# Side-chain substitutions in a nanobody against MBHS_01059

The target is the UPF0235 protein MBHS_01059 from Candidatus Venteria ishoeyi.

Target sequence: MLLQVQIQPRASRDEIVGEIATEQGPRLKIRITAPPIDGKANAHLRKLLAKIFGIAKTRIHIINGETSRNKRLRICAPKKLPEDIQKE

Starting nanobody, numbered sequentially along the chain: QVQLVESGGGSVQAGGSLRLSCAASGSTFGVLATGWFRQAPGKEREGVAALSRIEGTTYYADSVKGRFTVSLDNAKNTVYLQMNSLKPEDTALYYCAASRAVDISPIINNNANYWGQGTQVTVSA

Predicted complex (target, then binder):
């Protein structure tokens, strides 16, 4: 499954905001508490999504946008799917 | 677009038990925390119990600790409130609430994103 997100780092709390429209199509907006330092933000995002999808972190891969707020992830065999945003 | 529907309310004598259910439907992927409020006549609405789906943390108001237990069935998108050793002071309209945040603070501080219609619990002496 492919998932497109836009992250907002240094937020007061982790939150699934919802789908937003962008020029590249819809993205799931996610607020995270981690700082915008790429290694920390990415690790935090993978940990959060692993819990939400009910899978191990090793099944979540950032395939595009590793240094960008706009990221594309591969989610391998998720146990719970987002109803608001479908894979491409 | 999350709908929360409570059930399980009713009348019971003091010392009895009730189990409330809150079924969530719609866009439930982003429901990360869930909890229960109650409002008695003439009183402000107060947080009773909360649970983070992500961190597994729980919260209970001091007035219900040891008597109430909140739990989650992820497969059914349903949150339960087991209420034991009920007292007349527990009489209230009980609301289910849900939040898009991992932190249970929005639930316990009356700032949840989604609310149910409420189910009445009446405890007679």
């Amino acid at each position: 499954m492919l998932l497109q997100v836009q992250i907002q780092p240094r937020a007061s709390r982790d939150e699934i905001v919802g789908e937003i429209a962008t020029e590249q199509g819809p993205r799931l907006k996610i607020r995270i508490t981690a700082p915008p330092i790429d290694g920390k933000a990415n690790a935090h995002l993978r940990k959060l999504l692993a819990k939400i999808f009910g899978i191990a972190k090793t099944r979540i891969h950032i395939i595009n946008g590793e240094t960008s707020r706009n990221k594309r992830l591969r989610i391998c065999a998720p146990k719970k799917l987002p109803e608001d945003i479908q894979k491409e | 677009q999350v709908q929360l529907v409570e059930s399980g309310g009713g009348s019971v004598q003091a010392g009895g038990s009730l189990r409330l259910s809150c079924a969530a439907s719609g866009s439930t992927f982003g429901v990360l925390a869930t909890g229960w409020f109650r409002q008695a006549p003439g009183k402000e609405r107060e947080g009773v119990a909360a649970l983070s789906r992500i961190e597994g943390t729980t919260y209970y108001a001091d007035s219900v600790k040891g008597r109430f237990t909140v739990s989650l069935d992820n497969a059914k998108n349903t949150v339960y409130l087991q209420m034991n050793s009920l007292k007349p002071e527990d009489t209230a309209l009980y609301y289910c609430a849900a939040s898009r945040a991992v932190d249970i603070s929005p639930i316990i501080n009356n700032n949840a994103n989604y609310w149910g219609q409420g189910t009445q619990v009446t405890v007679s002496a």

All structures and binding outcomes here are computed predictions, not measurements.

## Trial 1

In the starting design, the first parent, CDR1 Gly30 grazes target Ile16. CDR3 Arg100 packs against target Glu15 and Ile16, forms a salt bridge with Glu15 and hydrogen-bonds to the Ile16 backbone. Should we expect p.Gly30Ile with p.Arg100Asn to change binding or leave it intact?

Predicted binding stays intact, and the parent is retained. Ile30 packs on Ile16, while Asn100 keeps the backbone bonds but loses Glu15. The added packing may offset that loss.

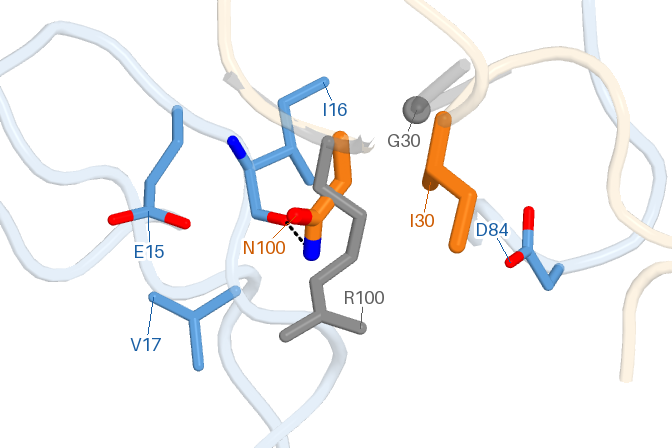
Substitutions p.Gly30Ile and p.Arg100Asn near target Glu15, Ile16 and Val17, with old side chains gray, new ones orange and target residues blue. Here and below, any dashes link polar atoms that lie close in one sampled model; the text goes by what most predictions agree on, which may be fewer bonds.

## Trial 2

Binder Arg100 grips the target strand at Glu15 and Ile16. Would p.Arg100Leu outcompete the parent?

No, it is predicted to lose, and no reliable pose emerges. Leucine's side chain offers neither charge nor hydrogen bonds, which this strand edge may require.

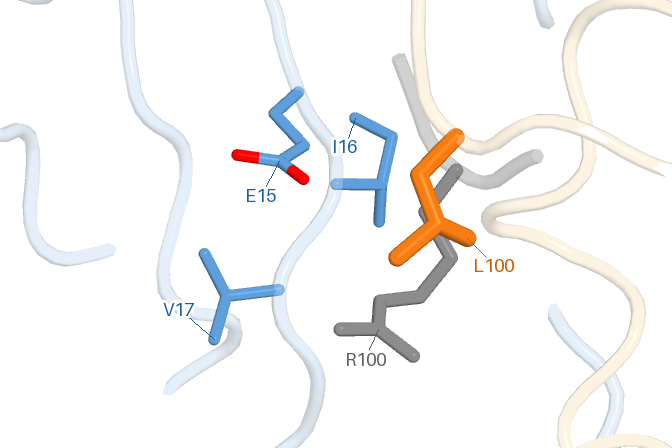
Substitution p.Arg100Leu near target Glu15, Ile16 and Val17.

## Trial 3

CDR1 Thr34 has no lasting target contact, whereas Arg100 holds target Glu15 and Ile16. True or false: p.Thr34Tyr with p.Arg100Asn would outperform the parent?

False, the two are predicted to tie, so the parent stays. Tyr34 makes no steady contact, and Asn100 keeps only the main-chain bond to Ile16. The salt bridge seems dispensable, although Tyr34 could be masking a cost.

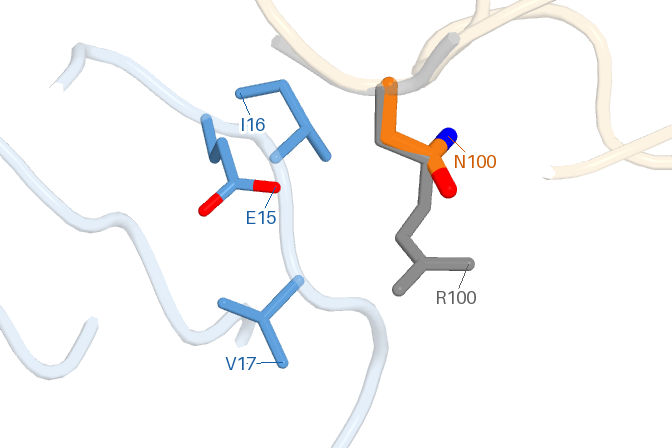
Substitution p.Arg100Asn near target Glu15, Ile16 and Val17.

## Trial 4

Binder Arg100 reaches target Glu15 and Ile16 with a flexible, charged side chain. In your view, is p.Arg100Trp a gain or a loss?

The prediction is a loss, with no dependable pose. A broad, rigid ring probably fits poorly against this strand.

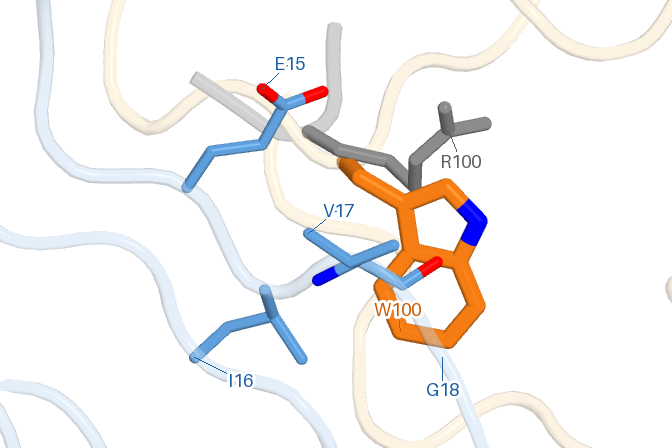
Substitution p.Arg100Trp near target Glu15 through Gly18.

## Trial 5

In CDR1, Ser27 brushes target Glu83 and Asp84, and Phe29 packs against target Ile52, Phe53, Leu81 and Pro82. What would you predict for target engagement after p.Ser27Gly with p.Phe29His?

Modelled engagement is weaker, and the binder's placement is uncertain. Histidine may be too polar for this hydrophobic patch, or glycine may loosen the loop.

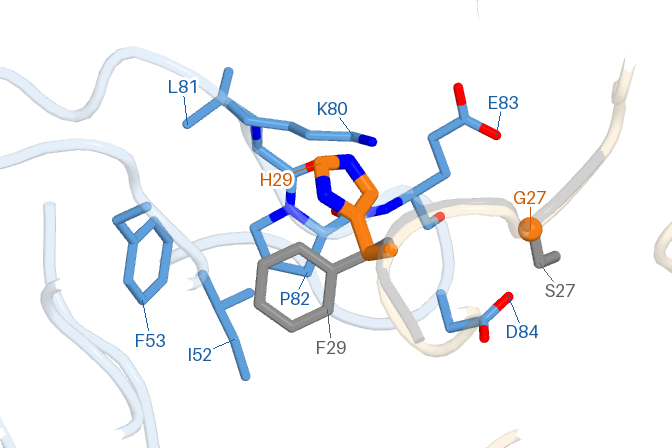
Substitutions p.Ser27Gly and p.Phe29His laid onto the parent's pose, near target Ile52, Phe53 and Lys80 through Asp84.

## Trial 6

CDR2 Ile54 rests on Lys51 and Ile52 of the target helix, and Arg100 on target Glu15 and Ile16. Would p.Ile54Gln with p.Arg100Tyr bind any differently from the parent?

Yes, it is expected to bind more weakly, and no convincing pose appears. Either a less hydrophobic residue at the helix or a ring at the strand could be responsible.

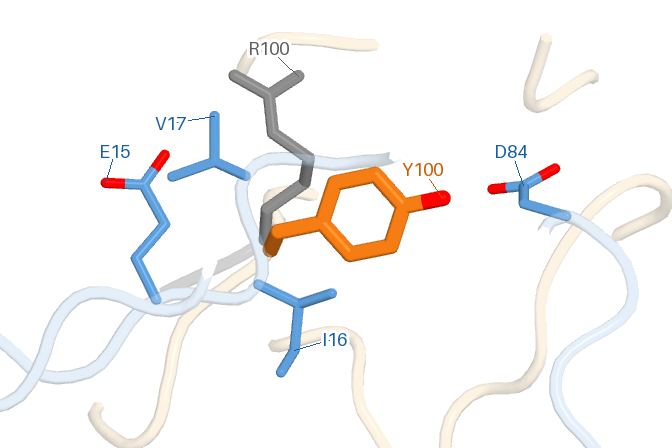
Substitution p.Arg100Tyr laid onto the parent's pose, near target Glu15, Ile16 and Val17.

## Trial 7

Binder Ser27 lies at the fringe, by target Glu83 and Asp84, while Arg100 engages target Glu15 and Ile16. Should p.Ser27Arg with p.Arg100Phe preserve binding or change it?

Predicted binding changes for the worse, leaving the pose unresolved. Phe100 is the likelier cause, given how leucine and tryptophan fare there, but it is not tested alone.

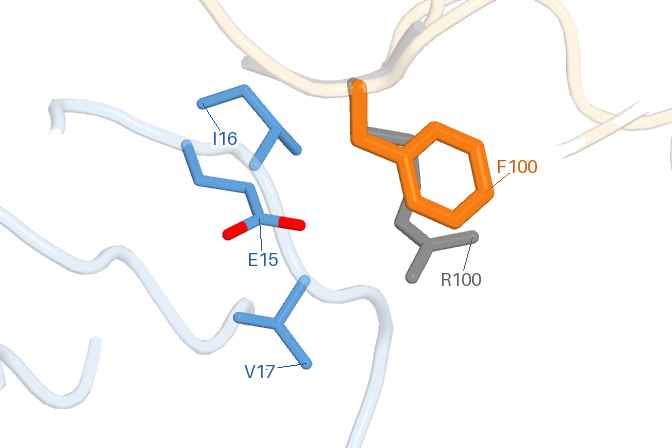
Substitution p.Arg100Phe near target Glu15, Ile16 and Val17.

## Trial 8

CDR3 Val102 packs on Asp14 in a target loop, and their backbones share a hydrogen bond. Would p.Val102Ala outcompete the parent?

Yes, it is predicted to win, and it becomes the parent. Ala102 keeps both contacts. Binder Ile54 trades target Ile52 for Leu48 and a backbone hydrogen bond to Lys51, while binder Phe29 leaves target Leu81. The smaller side chain perhaps lets the nanobody settle more comfortably.

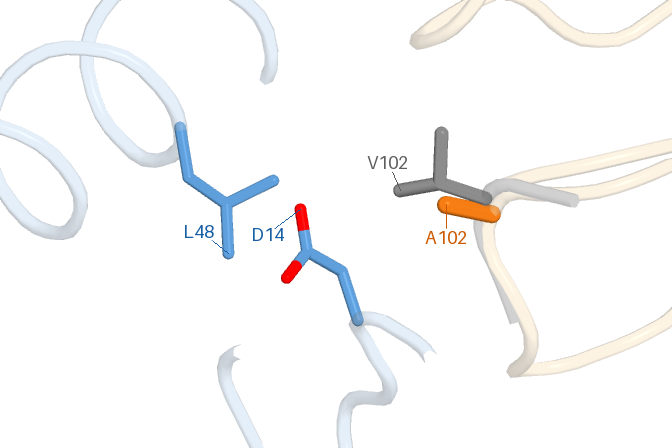
Substitution p.Val102Ala with target Asp14 and Leu48.

## Trial 9

Binder Ser27 now packs on target Asp84, and Gly30 only skims target Ile16. True or false: p.Ser27Arg with p.Gly30Ile would outperform the parent?

True, according to the prediction, and both are carried forward. Ile30 packs on Ile16 as binder Phe29 gives up that contact, and Arg27 lightly touches target Glu19, Leu28 and Asp84. In CDR3, Arg100 gains a hydrogen bond to the target Val17 backbone, and Ala101 packs on target Glu15. Fuller packing, or positive charge near acidic residues, could explain the gain.

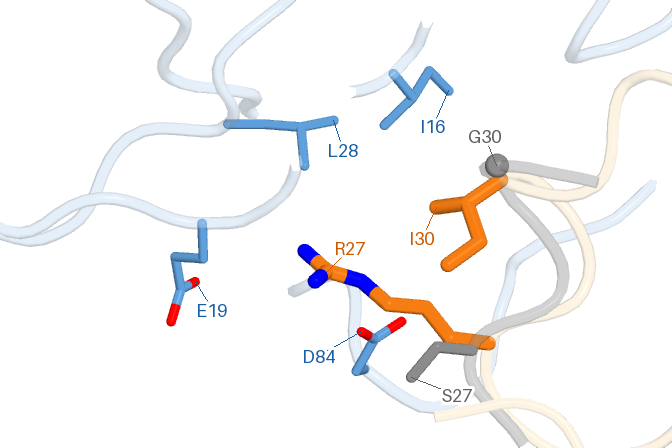
Substitutions p.Ser27Arg and p.Gly30Ile near target Ile16, Glu19, Leu28 and Asp84.

## Trial 10

CDR1 Leu32 bridges target Ile16 and Ile52, while Arg100 packs on Ile16 and bonds to the target backbone at Ile16 and Val17. Would you call p.Leu32Gln with p.Arg100Ser a gain or a loss?

It is a large predicted loss, with no trustworthy pose. Glutamine plausibly sits badly between two isoleucines, and serine may be too short to replace arginine's contacts.

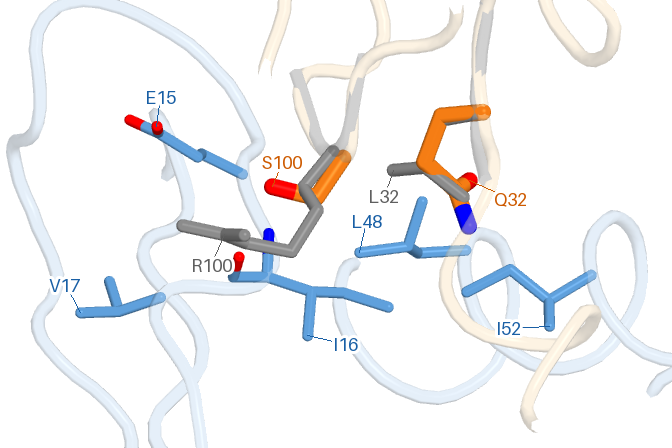
Substitutions p.Leu32Gln and p.Arg100Ser laid onto the parent's pose, near target Glu15, Ile16, Val17, Leu48 and Ile52.

## Trial 11

Neither Thr28 nor Thr34 in CDR1 touches the target consistently. What follows for engagement from p.Thr28Val with p.Thr34Tyr?

Computed engagement is stronger, and this variant becomes the parent. Neither new residue makes a steady contact, so the interface does not explain the gain. An effect on loop shape is possible.

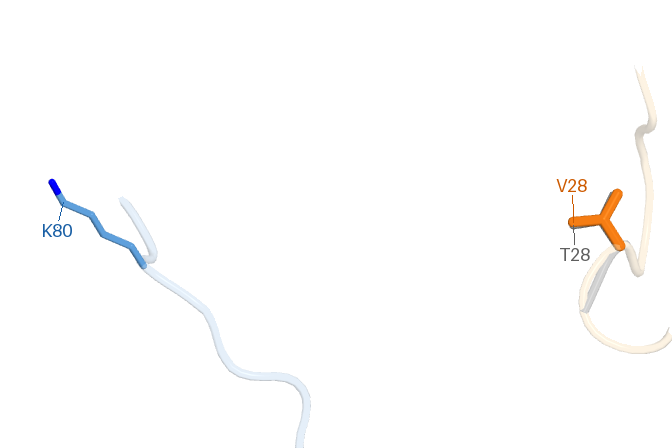
Substitution p.Thr28Val with target Lys80.

## Trial 12

Binder Leu32 spans target Ile16 and Ile52, and Arg100 packs and hydrogen-bonds at Ile16. Would p.Leu32Met with p.Arg100Phe bind any differently?

Yes, far more weakly in the model. Met32 keeps both contacts and adds target Glu15, while binder Ile54 shifts from target Leu48 to Ile52. Phe100 retains packing and the main-chain bond but loses the other hydrogen bond to Ile16. That loss may matter, although methionine could share the blame.

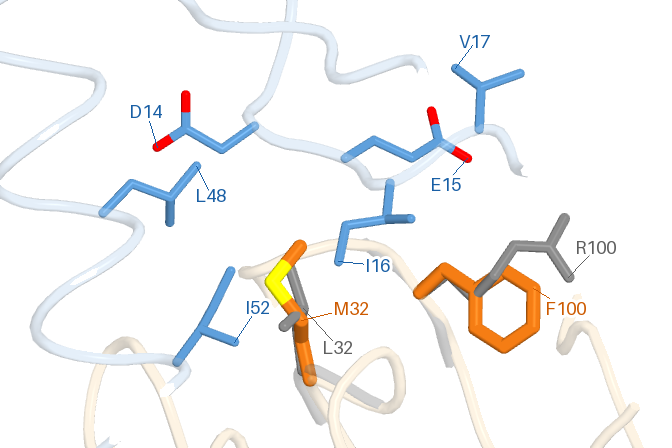
Substitutions p.Leu32Met and p.Arg100Phe near target Asp14 through Val17, Leu48 and Ile52.

## Trial 13

Binder Ile54 packs on target Leu48 and Lys51, with a backbone hydrogen bond to Lys51, and CDR3 Pro106 grazes target Arg13. Should we expect binding to hold steady or change with p.Ile54Glu and p.Pro106Asp?

It is predicted to change greatly for the worse, with no settled pose. Although both acids would lie near basic target residues, losing isoleucine's hydrophobic surface or proline's rigidity probably outweighs any attraction.

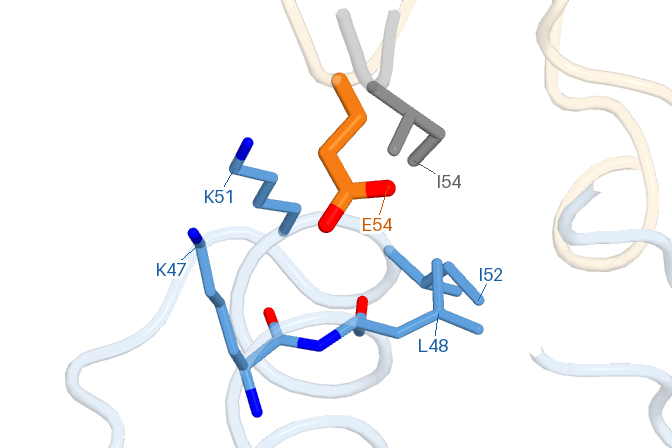
Substitution p.Ile54Glu laid onto the parent's pose, near target Lys47, Leu48, Lys51 and Ile52.

## Trial 14

Binder Phe29 nestles against target Leu28, Ile52 and Phe53, and Ile30 against target Ile16. Would p.Phe29Leu with p.Ile30Val outcompete the parent?

No, the model has it losing. Val30 still meets Ile16, but Leu29 reaches only Ile52 and Phe53. The smaller pair likely underfills this hydrophobic surface.

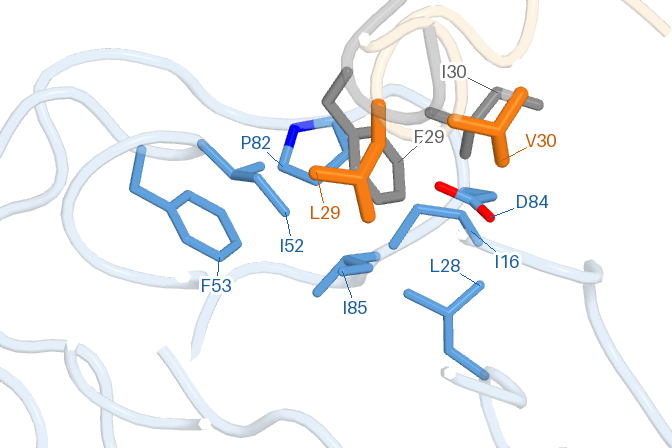
Substitutions p.Phe29Leu and p.Ile30Val near target Ile16, Leu28, Ile52 and Phe53.

## Trial 15

Binder Arg100 packs on target Ile16 and hydrogen-bonds to its backbone. True or false: p.Arg100His would outperform the parent?

False, it is predicted to underperform by a wide margin. His100 keeps those contacts, and binder Asp103 even gains packing on target Arg13, so the contacts do not account for the drop. Still, the result fits the poor showing of other variants with a ring here.

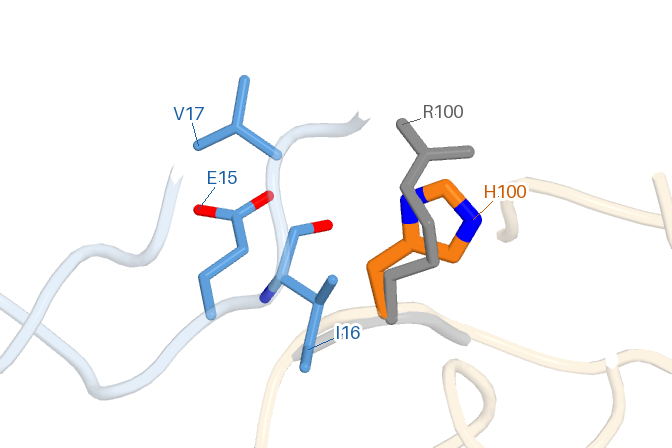
Substitution p.Arg100His near target Glu15, Ile16 and Val17.

## Trial 16

Binder Leu32 covers target Ile16 and Ile52, and Ala101 lies against target Arg13 and Glu15. Is p.Leu32Ala with p.Ala101Val a gain or a loss, in your view?

A heavy loss is predicted, and the pose cannot be pinned down. Ala32 may leave a hollow between the isoleucines, while branched Val101 may crowd the target.

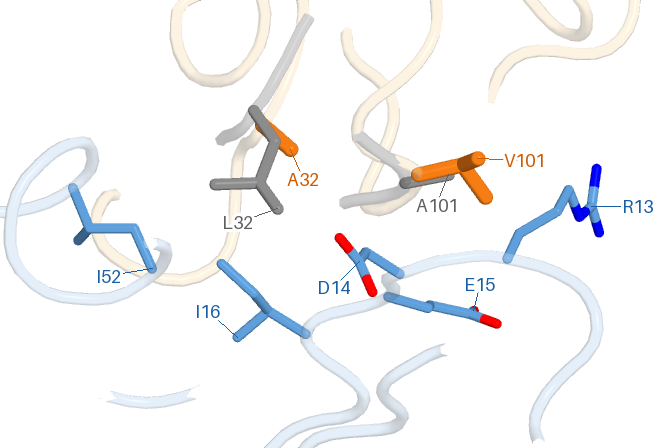
Substitutions p.Leu32Ala and p.Ala101Val near target Arg13 through Ile16 and Ile52.

## Trial 17

Binder Phe29 contacts target Leu28, Ile52 and Phe53, and Ile30 contacts target Ile16. How would p.Phe29Ile with p.Ile30Leu affect engagement?

Predicted engagement weakens, although both positions keep their partners. Binder Leu32 gains target Glu15, but Ala101 loses it, and CDR2 Arg53 loses its hydrogen bond to the target Ile52 backbone. Shape apparently matters as well as hydrophobicity.

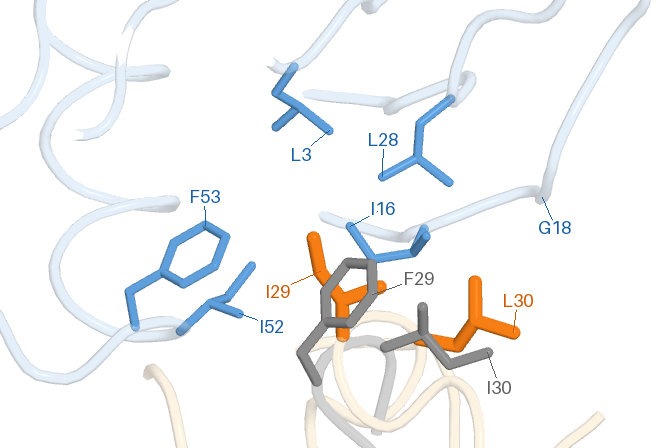
Substitutions p.Phe29Ile and p.Ile30Leu near target Ile16, Leu28, Ile52 and Phe53.

## Trial 18

Binder Ile54 leans on target Leu48 and Lys51 and has a backbone hydrogen bond to Lys51. Would p.Ile54Val bind any differently from the parent?

Yes, it is expected to bind far more weakly. Val54 keeps Leu48 and the hydrogen bond but no longer packs on Lys51. Isoleucine's extra carbon seems necessary to cover both helix residues.

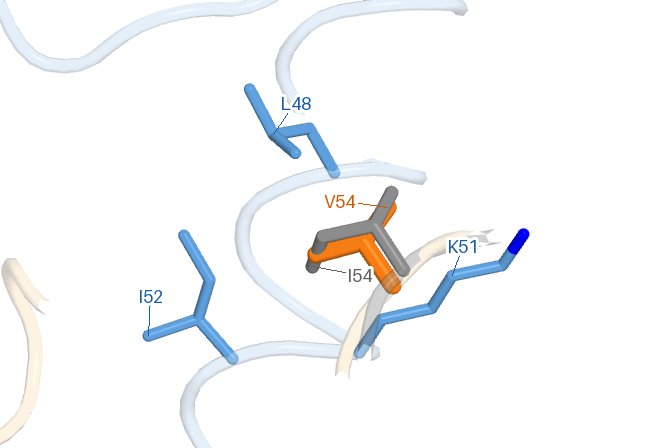
Substitution p.Ile54Val near target Leu48, Lys51 and Ile52.

## What the target wants

The best design, from trial 11, carries p.Ser27Arg, p.Thr28Val, p.Gly30Ile, p.Thr34Tyr and p.Val102Ala. It has a confidently modelled interface and is predicted to bind far better than the start.

Final sequence: QVQLVESGGGSVQAGGSLRLSCAASGRVFIVLAYGWFRQAPGKEREGVAALSRIEGTTYYADSVKGRFTVSLDNAKNTVYLQMNSLKPEDTALYYCAASRAADISPIINNNANYWGQGTQVTVSA

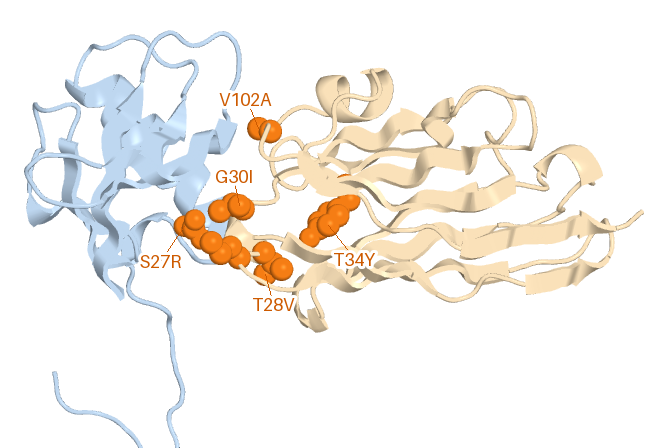
The final complex, with the target pale blue, the binder pale orange and side chains that differ from the start as orange spheres.

The predictions favor closely fitted hydrophobic side chains in CDR1 and CDR2: Phe29 on target Leu28, Ile52 and Phe53, Ile30 on target Ile16, Leu32 between target Ile16 and Ile52, and Ile54 on target Leu48 and Lys51. Beside them, binder Arg53 hydrogen-bonds to the target Ile52 backbone.

In CDR3, they favor Arg100 bonded to the target Ile16 backbone, followed by small residues: Ala101 against target Arg13 and Glu15, and Ala102 paired with the target Asp14 backbone. Asparagine at 100 draws level only in the company of other substitutions. Binder Arg27, Val28 and Tyr34 are worth keeping, though their individual contributions are unknown.

The predictions argue against rings or leucine at binder position 100 and against shortening Ile54. Less directly, since the evidence comes from paired substitutions, they also discourage smaller or polar replacements at binder positions 29 and 32, and polar ones at 54.